# Editing a minibinder against a bacterial sortase

The target is a sortase from Gammaproteobacteria.

Target sequence: MREEVKQKHWSESSVFPVFRLTAPRHNQEFIVLEGDTEDTLLFGPGRAPNSFLPGDLGTVVIHAYRHFSFLQKIVLNDQIILNDQLGTEYQYCVLDVSIIDLNKQQIEIAEVDELKLVTPWPFDGATKDNSLRYIVTARKYETYQD

Starting binder sequence: DEELRERAFAVLMEIIEHADEALEGFSDEEEREEFEEAIEAFAEAVREFEDDEDAAGDEEVPDEVYDLMMELYRIFEEERRARQ

The predicted pose of the binder on its target:
């Protein structure tokens, strides 16, 4: 057990980068910040604080504005990769794309190893003022066969 | 919206503060200097973002600023991985 940590670590910061997100098929790579408030999202993708972290067997929710425009081209089975600061890699496979109205339902967070990428919809004029969200859901792919 | 722009600037300043705090954790002097130089470059770009009086208040932060933050994170990741 570590007894040192006196300063807040980058991964524990509310506004500091928490991990890397890669969508290889789309040549996309981003650093994801902690937090999903508008001021954070003007800068870049952000993790919803009420969601899980990669590796914590629960839904990770990441929001973004322009950086998630590539989600328009996402297809089922596309790979999404998250890497933490130690280089640990978490691989996800896209299983679903949906549009929800936040006035009618909330983004589902469950104790399953999954990732949700969320951006305002429609893409071409989406504002922070509308309640519609385009959601890509991906699940961790089990590669062990033995 | 000028208030939103000010809050976005505050986000960028928080990143700089945390990067400065993280700098103290570097044990390799060469990596520490690389990280410090990256912080200075990011801070300069942030200052230029703040000083751009022609930008709209709700304008997203320029990709140049974002890319410099990505460089900070890359250096930090490499240092963390080397230690464990």
């Amino acid at each position: 057990m570590r007894e040192e940590v006196k300063q807040k670590h980058w991964s524990e910061s509310s506004v500091f980068p928490v991990f890397r997100l890669t969508a290889p098929r789309h040549n996309q790579e981003f650093i994801v910040l902690e937090g999903d408030t508008e001021d954070t999202l003007l800068f870049g993708p952000g993790r919803a604080p009420n969601s899980f972290l990669p590796g914590d067997l629960g839904t990770v929710v990441i929001h973004a504005y322009r950086h998630f425009s590539f989600l328009q081209k996402i297809v089922l089975n596309d790979q999404i990769i998250l890497n933490d600061q130690l280089g640990t890699e978490y691989q996800y496979c896209v299983l679903d794309v949906s549009i929800i109205d936040l006035n009618k339902q909330q983004i589902e967070i469950a104790e399953v190893d999954e990732l949700k990428l969320v951006t305002p919809w429609p893409f071409d004029g989406a504002t922070k003022d509308n309640s519609l969200r385009y959601i890509v859901t991906a699940r961790k792919y089990e590669t062990y066969q033995d | 919206d000028e208030e939103l722009r000010e809050r976005a600037f505050a986000v960028l300043m928080e990143i700089i503060e945390h990067a400065d705090e993280a700098l103290e954790g570097f044990s390799d002097e060469e990596e520490r200097e690389e990280f410090e130089e990256a912080i200075e470059a990011f801070a300069e770009a942030v200052r230029e973002f703040e000083d751009d009086e022609d930008a709209a208040g709700d304008e997203e932060v320029p990709d140049e600023v974002y890319d410099l933050m990505m460089e900070l994170y890359r250096i930090f990741e490499e240092e963390r991985r080397a230690r464990q």

All structures and binding changes here are computed predictions, not measurements.

## The first helix, the loop and binder Tyr66

Q: Binder Leu12 rests against target Phe43, while binder Glu14 has no steady partner. Do Leu12→Tyr and Glu14→Lys give firmer predicted binding than the starting design, our first template?

A: No, far weaker. The model cannot place this variant with confidence. Tyrosine may be too bulky beside target Phe43, though the charge reversal could also matter.

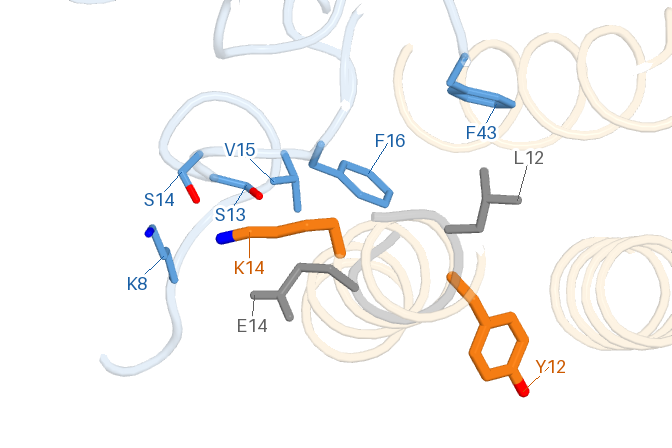
Leu12→Tyr and Glu14→Lys near target Ser13, Phe16 and Phe43, with old side chains gray, new ones orange and target residues blue. Here and below, any dashes link polar atoms that lie close in one sampled model; the text goes by what most predictions agree on, which may be fewer bonds.

Q: Binder Val61 touches target Leu42 and Phe43, its backbone hydrogen-bonding to Leu42 and Arg66. Binder Tyr66 lies against target Phe43, Gly44, Pro45 and His67 and hydrogen-bonds to the Ile31 backbone. How would you summarise Val61→Ile with Tyr66→Glu?

A: Greatly reduced predicted binding, with no reliable pose. Isoleucine is a modest change, so the likelier cause is a charge replacing a ring on a largely nonpolar patch.

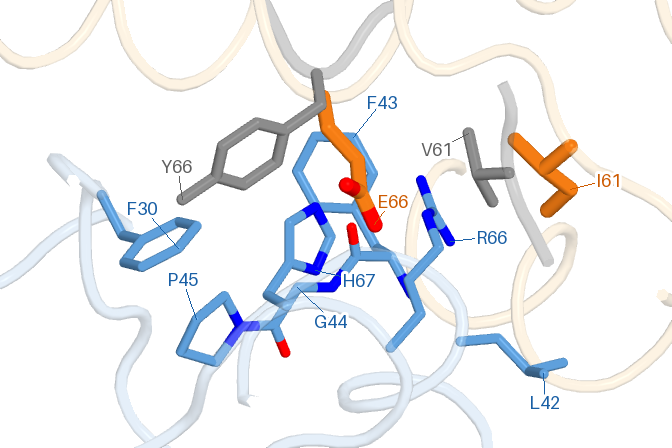
Val61→Ile and Tyr66→Glu beside target Leu42, Phe43, Pro45 and Arg66.

Q: Binder Leu4 meets target Glu38, Asp39 and Leu42. Binder Glu60 touches target Leu42 and Tyr65 and forms a salt bridge with Arg66. Does Leu4→Tyr with Glu60→Trp help, hurt or do neither?

A: It hurts predicted binding badly. Tyr4 gains a hydrogen bond to target Glu38 but leaves Asp39, and Trp60 merely leans on target Arg66. The lost charge pairing may be the main cost.

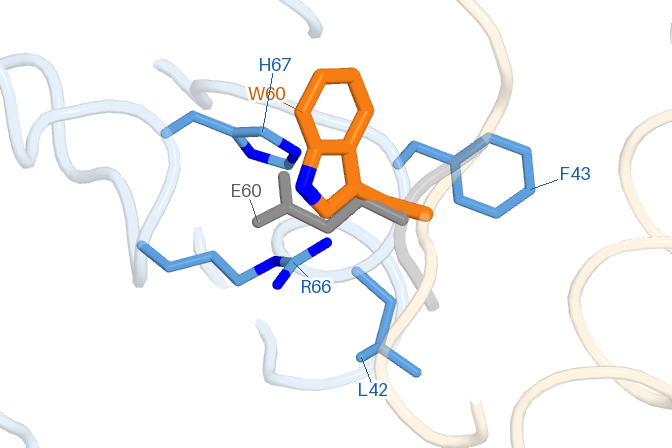
Glu60→Trp beside target Leu42, Phe43, Arg66 and His67.

Q: Consider Arg7→Gln with Tyr66→Ala. Binder Arg7 touches target Asp39, and Tyr66 covers the target's Phe43–Pro45 patch. Is binding raised, lowered or preserved?

A: The prediction drops sharply, and no dependable pose emerges. Alanine adds no charge, which suggests that losing the ring may be damaging in itself, although the glutamine could contribute.

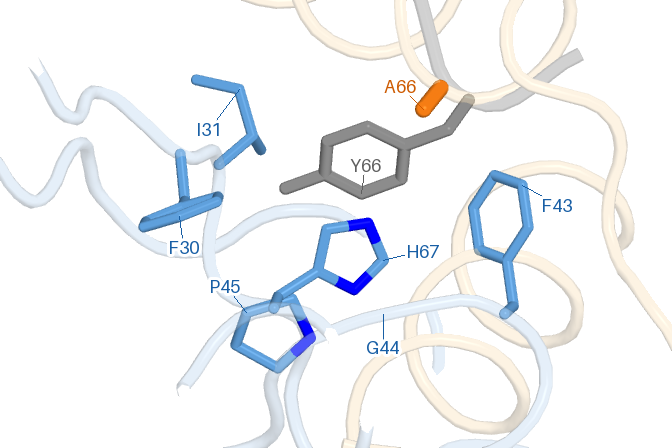
Tyr66→Ala beside target Ile31, Phe43, Pro45 and His67.

Q: Binder Phe35, in the second helix, touches target Trp10, and binder Glu60 pairs with target Arg66. How does predicted affinity change with Phe35→Pro and Glu60→Tyr?

A: It falls steeply. Pro35 has no steady contact, and Tyr60 touches target Tyr65 and Arg66 without a salt bridge. Both that loss and proline's tendency to break helices are plausible causes.

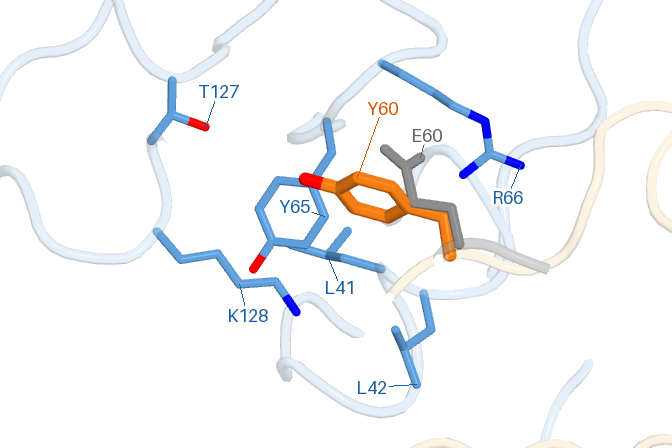
Glu60→Tyr beside target Leu42, Tyr65 and Arg66.

## The third helix and the rim of the site

Q: Binder Tyr66 sits against target Phe43, and binder Phe76 against target His9, Trp10 and Gln85. Would Tyr66→Glu with Phe76→Ile hold the target more firmly than the template does?

A: No, far less firmly in the model, which finds no convincing pose. Glu66 has now fared poorly with different companion edits, strengthening the suspicion against it.

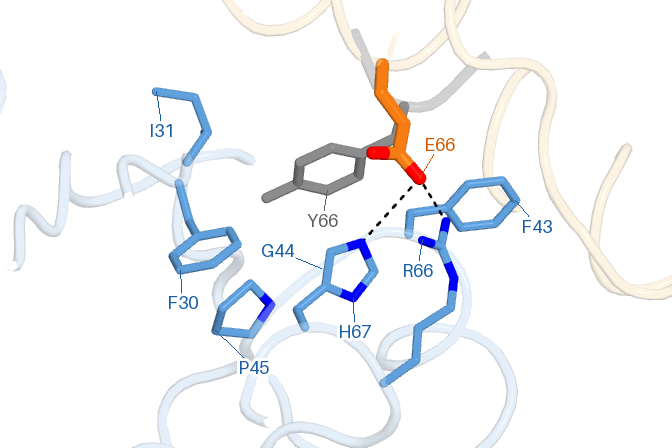
Tyr66→Glu beside target Ile31, Phe43, Pro45 and Arg66.

Q: Binder Ala8 touches target Leu42, and binder Arg80 hydrogen-bonds to target His9. What is the binding consequence of Ala8→Leu with Arg80→Leu?

A: Enhanced predicted binding, so this variant becomes the template. Leu8 still meets target Leu42, probably covering more of its greasy surface. Leu80 gives up target His9 and settles against Gln85. Either edit could supply the gain.

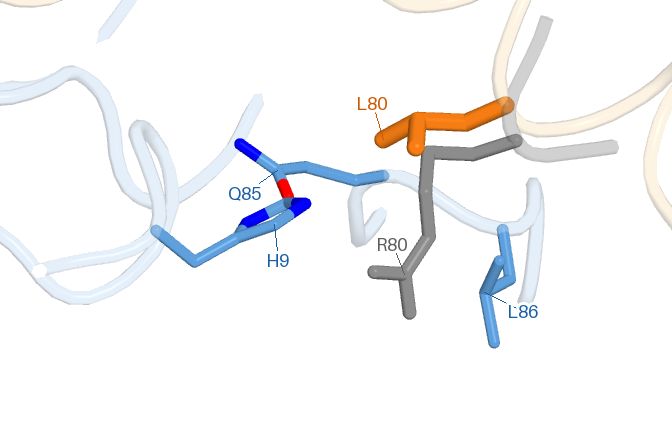
Arg80→Leu beside target His9, Gln85 and Leu86.

Q: Binder Glu60 engages both the charge and the backbone of target Arg66, while binder Leu80 touches target Gln85. How do you rate Glu60→Asp with Leu80→Phe?

A: It hurts the prediction severely, leaving the pose uncertain. Aspartate keeps the charge but may lack the reach, or phenylalanine may crowd target Gln85.

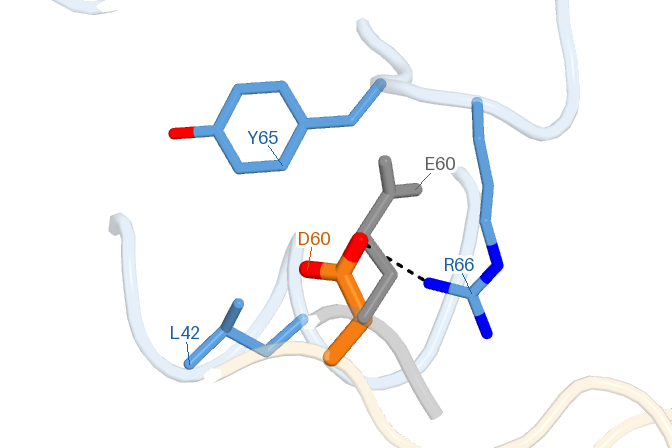
Glu60→Asp beside target Leu42, Tyr65 and Arg66.

Q: Consider Ala19→Pro with Leu80→Tyr. Binder Ala19 grazes target Phe16, and Leu80 lies against target Gln85. Which way does binding move?

A: Far down in the model, with no trustworthy pose. Proline probably disrupts the first helix, and a ring at binder position 80 is again a suspect.

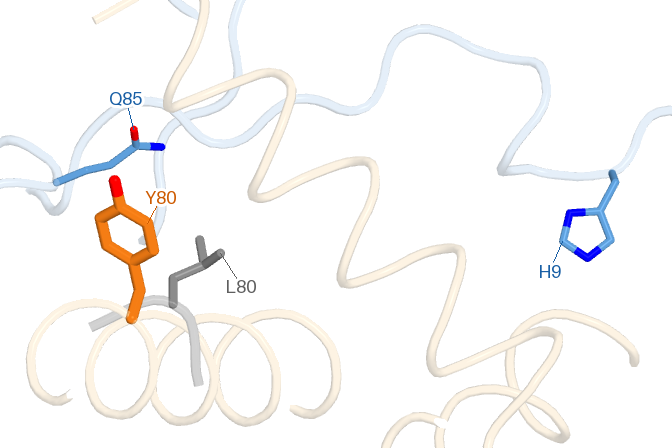
Leu80→Tyr beside target His9 and Gln85.

Q: Binder Ala19 only brushes target Phe16, and binder Phe76 now touches target Trp10 alone. What happens to predicted affinity with Ala19→Phe and Phe76→Ile?

A: It rises, and both edits join the template. The pose shifts: binder Phe19 and His18 reach target Pro17, while Ile76 just skims target Gln85. Binder Val11 and Ile15 gain contacts with target Thr40 and Val15 respectively, although the binder's loop loses some of its hold on target Leu42. Aromatic rings sit well against proline, which may explain the gain, but neither edit is tested alone here.

The variant also clears up an earlier case: Ile76 can be tolerated, pointing to Glu66 as the problem when those two were combined.

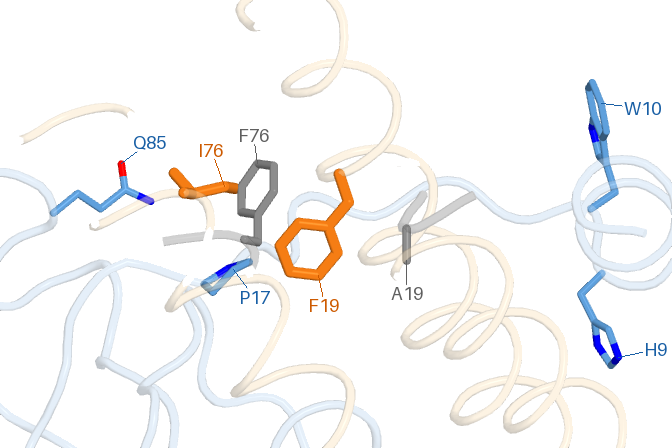
Ala19→Phe and Phe76→Ile near target His9, Trp10, Pro17 and Gln85.

## The helix flanks and binder Tyr73

Q: Neither binder Ala10 nor binder Glu36 steadily touches the target. Do Ala10→Val and Glu36→Trp tighten the predicted grip?

A: No, it loosens greatly. Neither new residue finds a partner, yet the pose shifts and binder Leu4 leaves target Glu38, Asp39 and Leu42. Contacts at the edited sites do not explain this; valine's poorer fit in helices might.

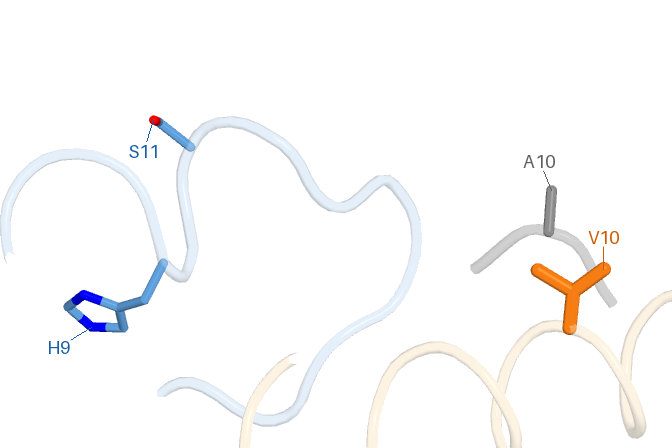
Ala10→Val near target His9 and Ser11.

Q: Binder Glu14 touches target Ser13. Binder Tyr73 lies among target Pro17, Val18, Phe19, Ile31 and Gln85, hydrogen-bonding to the backbone of Val18 and Phe19. What follows from Glu14→Arg with Tyr73→Arg?

A: Much reduced predicted binding, and no settled pose. Arg73 would bring a positive charge to a mostly nonpolar spot near target Arg20. However, the earlier variant with a positive binder residue 14 also fared badly.

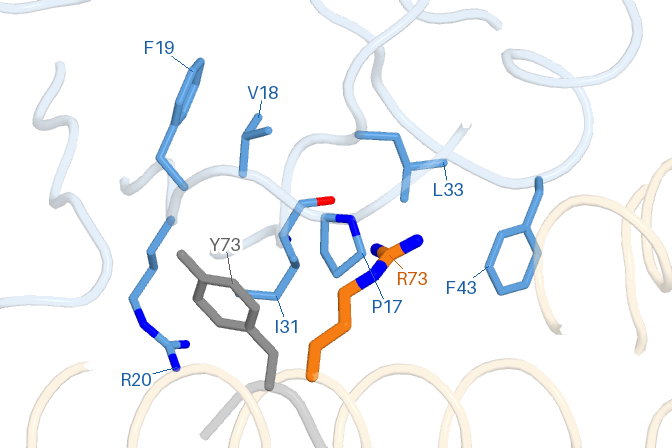
Tyr73→Arg beside target Pro17, Val18, Arg20 and Ile31.

Q: Binder Leu4 touches target Glu38, Asp39 and Leu42, and binder Leu12 touches target Phe43. Is Leu4→Asp with Leu12→Asp helpful, harmful or neutral?

A: Very harmful to predicted binding. The binder adopts a different pose, with Asp4 faintly touching target Leu86 and Asp12 target Arg20. In the original pose, the aspartates would presumably face like charges and greasy side chains, both poor partners.

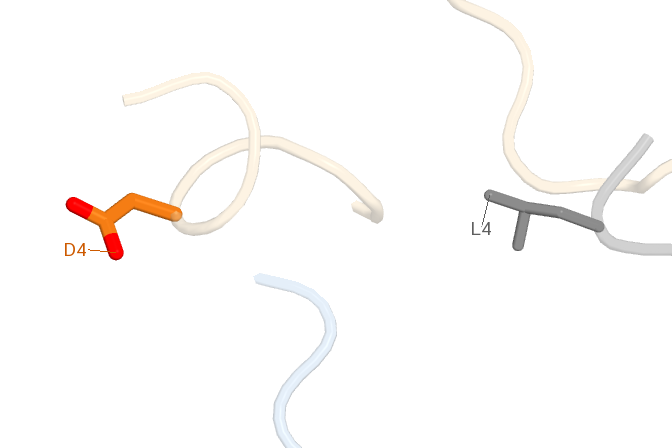
Leu4→Asp on the binder, with no target residue close enough to draw.

Q: Consider Asp20→Tyr with Tyr73→Ile. Binder Asp20 has no regular partner, while Tyr73 bonds to the target backbone beside Pro17. Does binding rise, fall or stay?

A: It falls a long way in the model. Tyr20 finds no steady contact, and Ile73 keeps only target Pro17 and Ile31. The pose shifts, separating binder Phe19 from target Pro17 and bringing binder Arg74 near the like charge of target Arg20. That rearrangement may matter more than the lost hydrogen bonds.

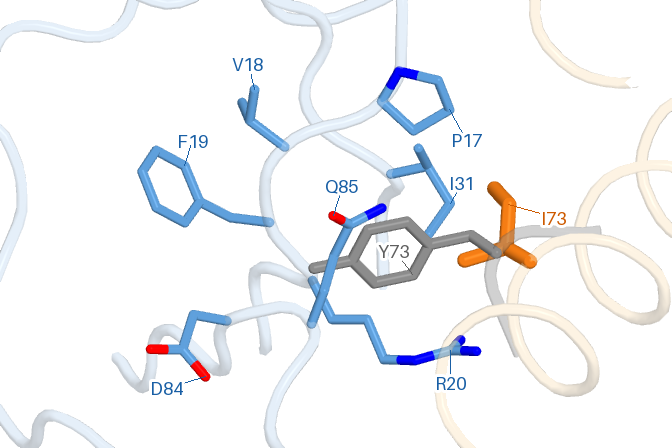
Tyr73→Ile beside target Pro17, Val18, Phe19 and Ile31.

## The loop edge and the target's strands

Q: Binder Phe9 makes no lasting target contact, and binder Glu59 touches target Leu42. How does predicted affinity respond to Phe9→Ile with Glu59→Gly?

A: It falls, though less drastically. Ile9 stays unpartnered, Gly59 only grazes target Leu42 and Arg66, and a shifted pose takes binder Leu4 and Arg7 off target Asp39. A floppier loop or altered packing within the binder could be responsible.

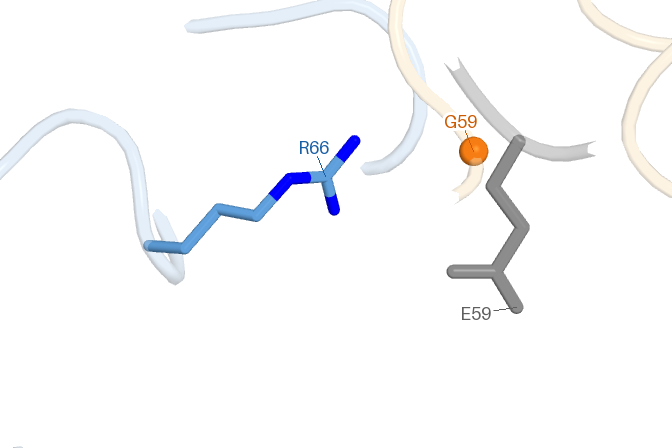
Glu59→Gly near target Arg66.

Q: Binder Glu59 meets target Leu42, and binder Arg74 lightly touches target Arg20. Is the target bound more firmly after Glu59→Arg and Arg74→Gln?

A: No, about as firmly in the prediction, and the template stays. Arg59 has no steady contact, and Gln74 remains barely within reach of target Arg20. Neither original side chain seems essential.

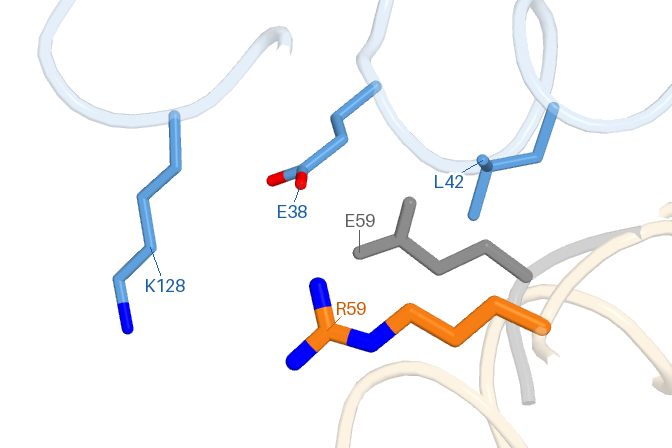
Glu59→Arg near target Glu38, Leu42 and Lys128.

Q: Binder His18 rests on target Phe16 and Pro17, and binder Arg74 skims target Arg20. How would you summarise His18→Asp with Arg74→Trp?

A: Strongly reduced predicted binding, despite new contacts. Asp18 forms a salt bridge with target Lys8 and a hydrogen bond to Ser13, while Trp74 meets target Arg20, Glu29 and Ile31. But the pose shifts, and binder Leu4 and Arg7 lose target Asp39. The additions apparently do not repay the disturbed fit.

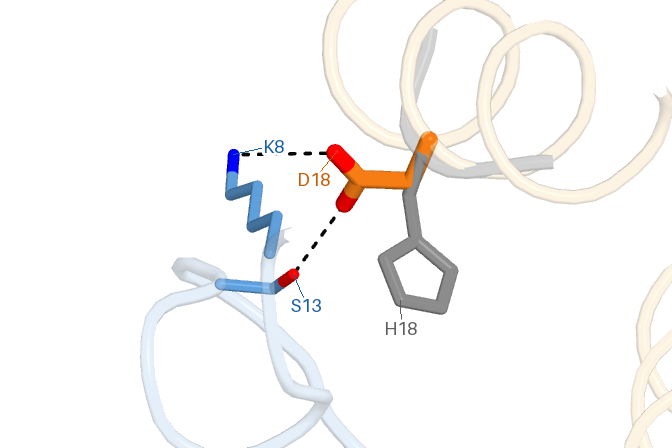
His18→Asp beside target Lys8 and Ser13.

Q: Binder Arg7 touches target Asp39, and binder Tyr73 spans target Pro17, Ile31 and Gln85 while bonding to the target backbone. How do you rate Arg7→Lys with Tyr73→Val?

A: Roughly neutral in the model, so the template is kept. Lys7 still meets target Asp39, and Val73 retains target Pro17 and Ile31. Binder Glu60 regains target Leu42 and Tyr65, perhaps compensating. The tyrosine's hydrogen bonds thus look dispensable, so the Ile73 variant may have suffered from Tyr20 or from isoleucine's shape.

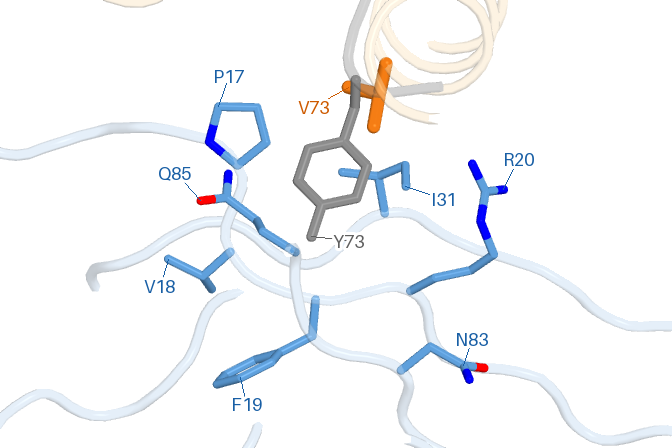
Tyr73→Val beside target Pro17, Val18, Phe19 and Ile31.

Q: Consider Phe9→Met with Tyr66→Val. Binder Phe9 has no steady target partner, while Tyr66 covers target Phe43, Gly44 and Pro45 and bonds to the Ile31 backbone. Is binding raised, lowered or preserved?

A: Predicted binding is greatly lowered, with no confident placement. Nonpolar character alone seems insufficient at binder position 66, though Met9 may contribute.

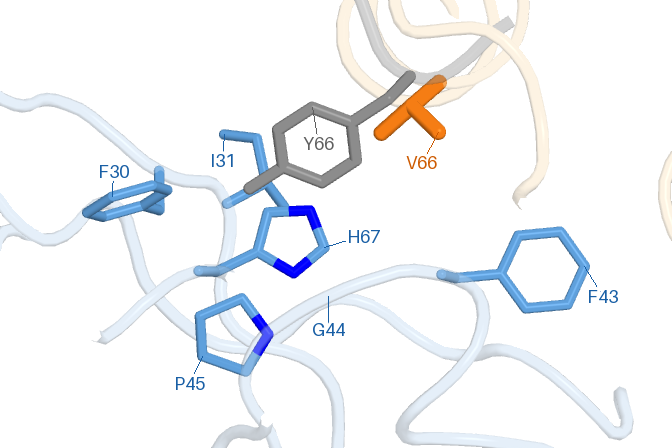
Tyr66→Val beside target Ile31, Phe43, Gly44 and Pro45.

## What this target wants

The best design carries Ala8→Leu, Ala19→Phe, Phe76→Ile and Arg80→Leu. Its modelled interface is confident, and its predicted binding is far better than the starting design's.

Final binder sequence: DEELRERLFAVLMEIIEHFDEALEGFSDEEEREEFEEAIEAFAEAVREFEDDEDAAGDEEVPDEVYDLMMELYRIIEEELRARQ

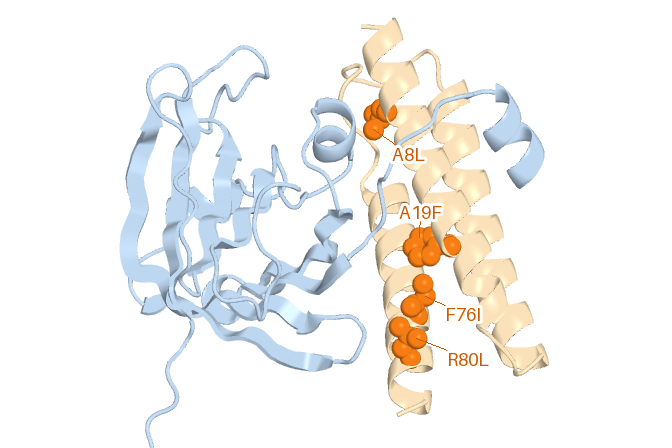
The final complex, with the target pale blue, the binder pale orange and side chains changed from the start as orange spheres.

The predictions favor nonpolar cover over target Leu42, Phe43 and Ile31, supplied by binder Leu4, Leu8, Leu12, Ile15, Val61, Met69 and Met70. Binder Tyr66 looks especially important, combining a broad ring with a hydrogen bond to the target backbone. Every variant replacing it fares far worse, although each also carries another edit.

Around target Pro17, the predictions favor binder His18 and Phe19, plus tyrosine or possibly valine at position 73. Near target Gln85, they favor leucine at binder position 80 and accept isoleucine at 76.

Among charged residues, they favor keeping binder Glu60 opposite target Arg66, and arginine or lysine at binder position 7 beside target Asp39. Binder Asp63 and Glu77 form salt bridges with target Arg66 and Arg20 respectively, but are untested. Binder positions 59 and 74 accept some polar swaps.

The predictions argue against prolines within helices, charges on the nonpolar patches and, tentatively, rings at binder position 80. They also discourage edits that pull the start of the first helix off target Glu38, Asp39 and Leu42, even when new contacts appear elsewhere.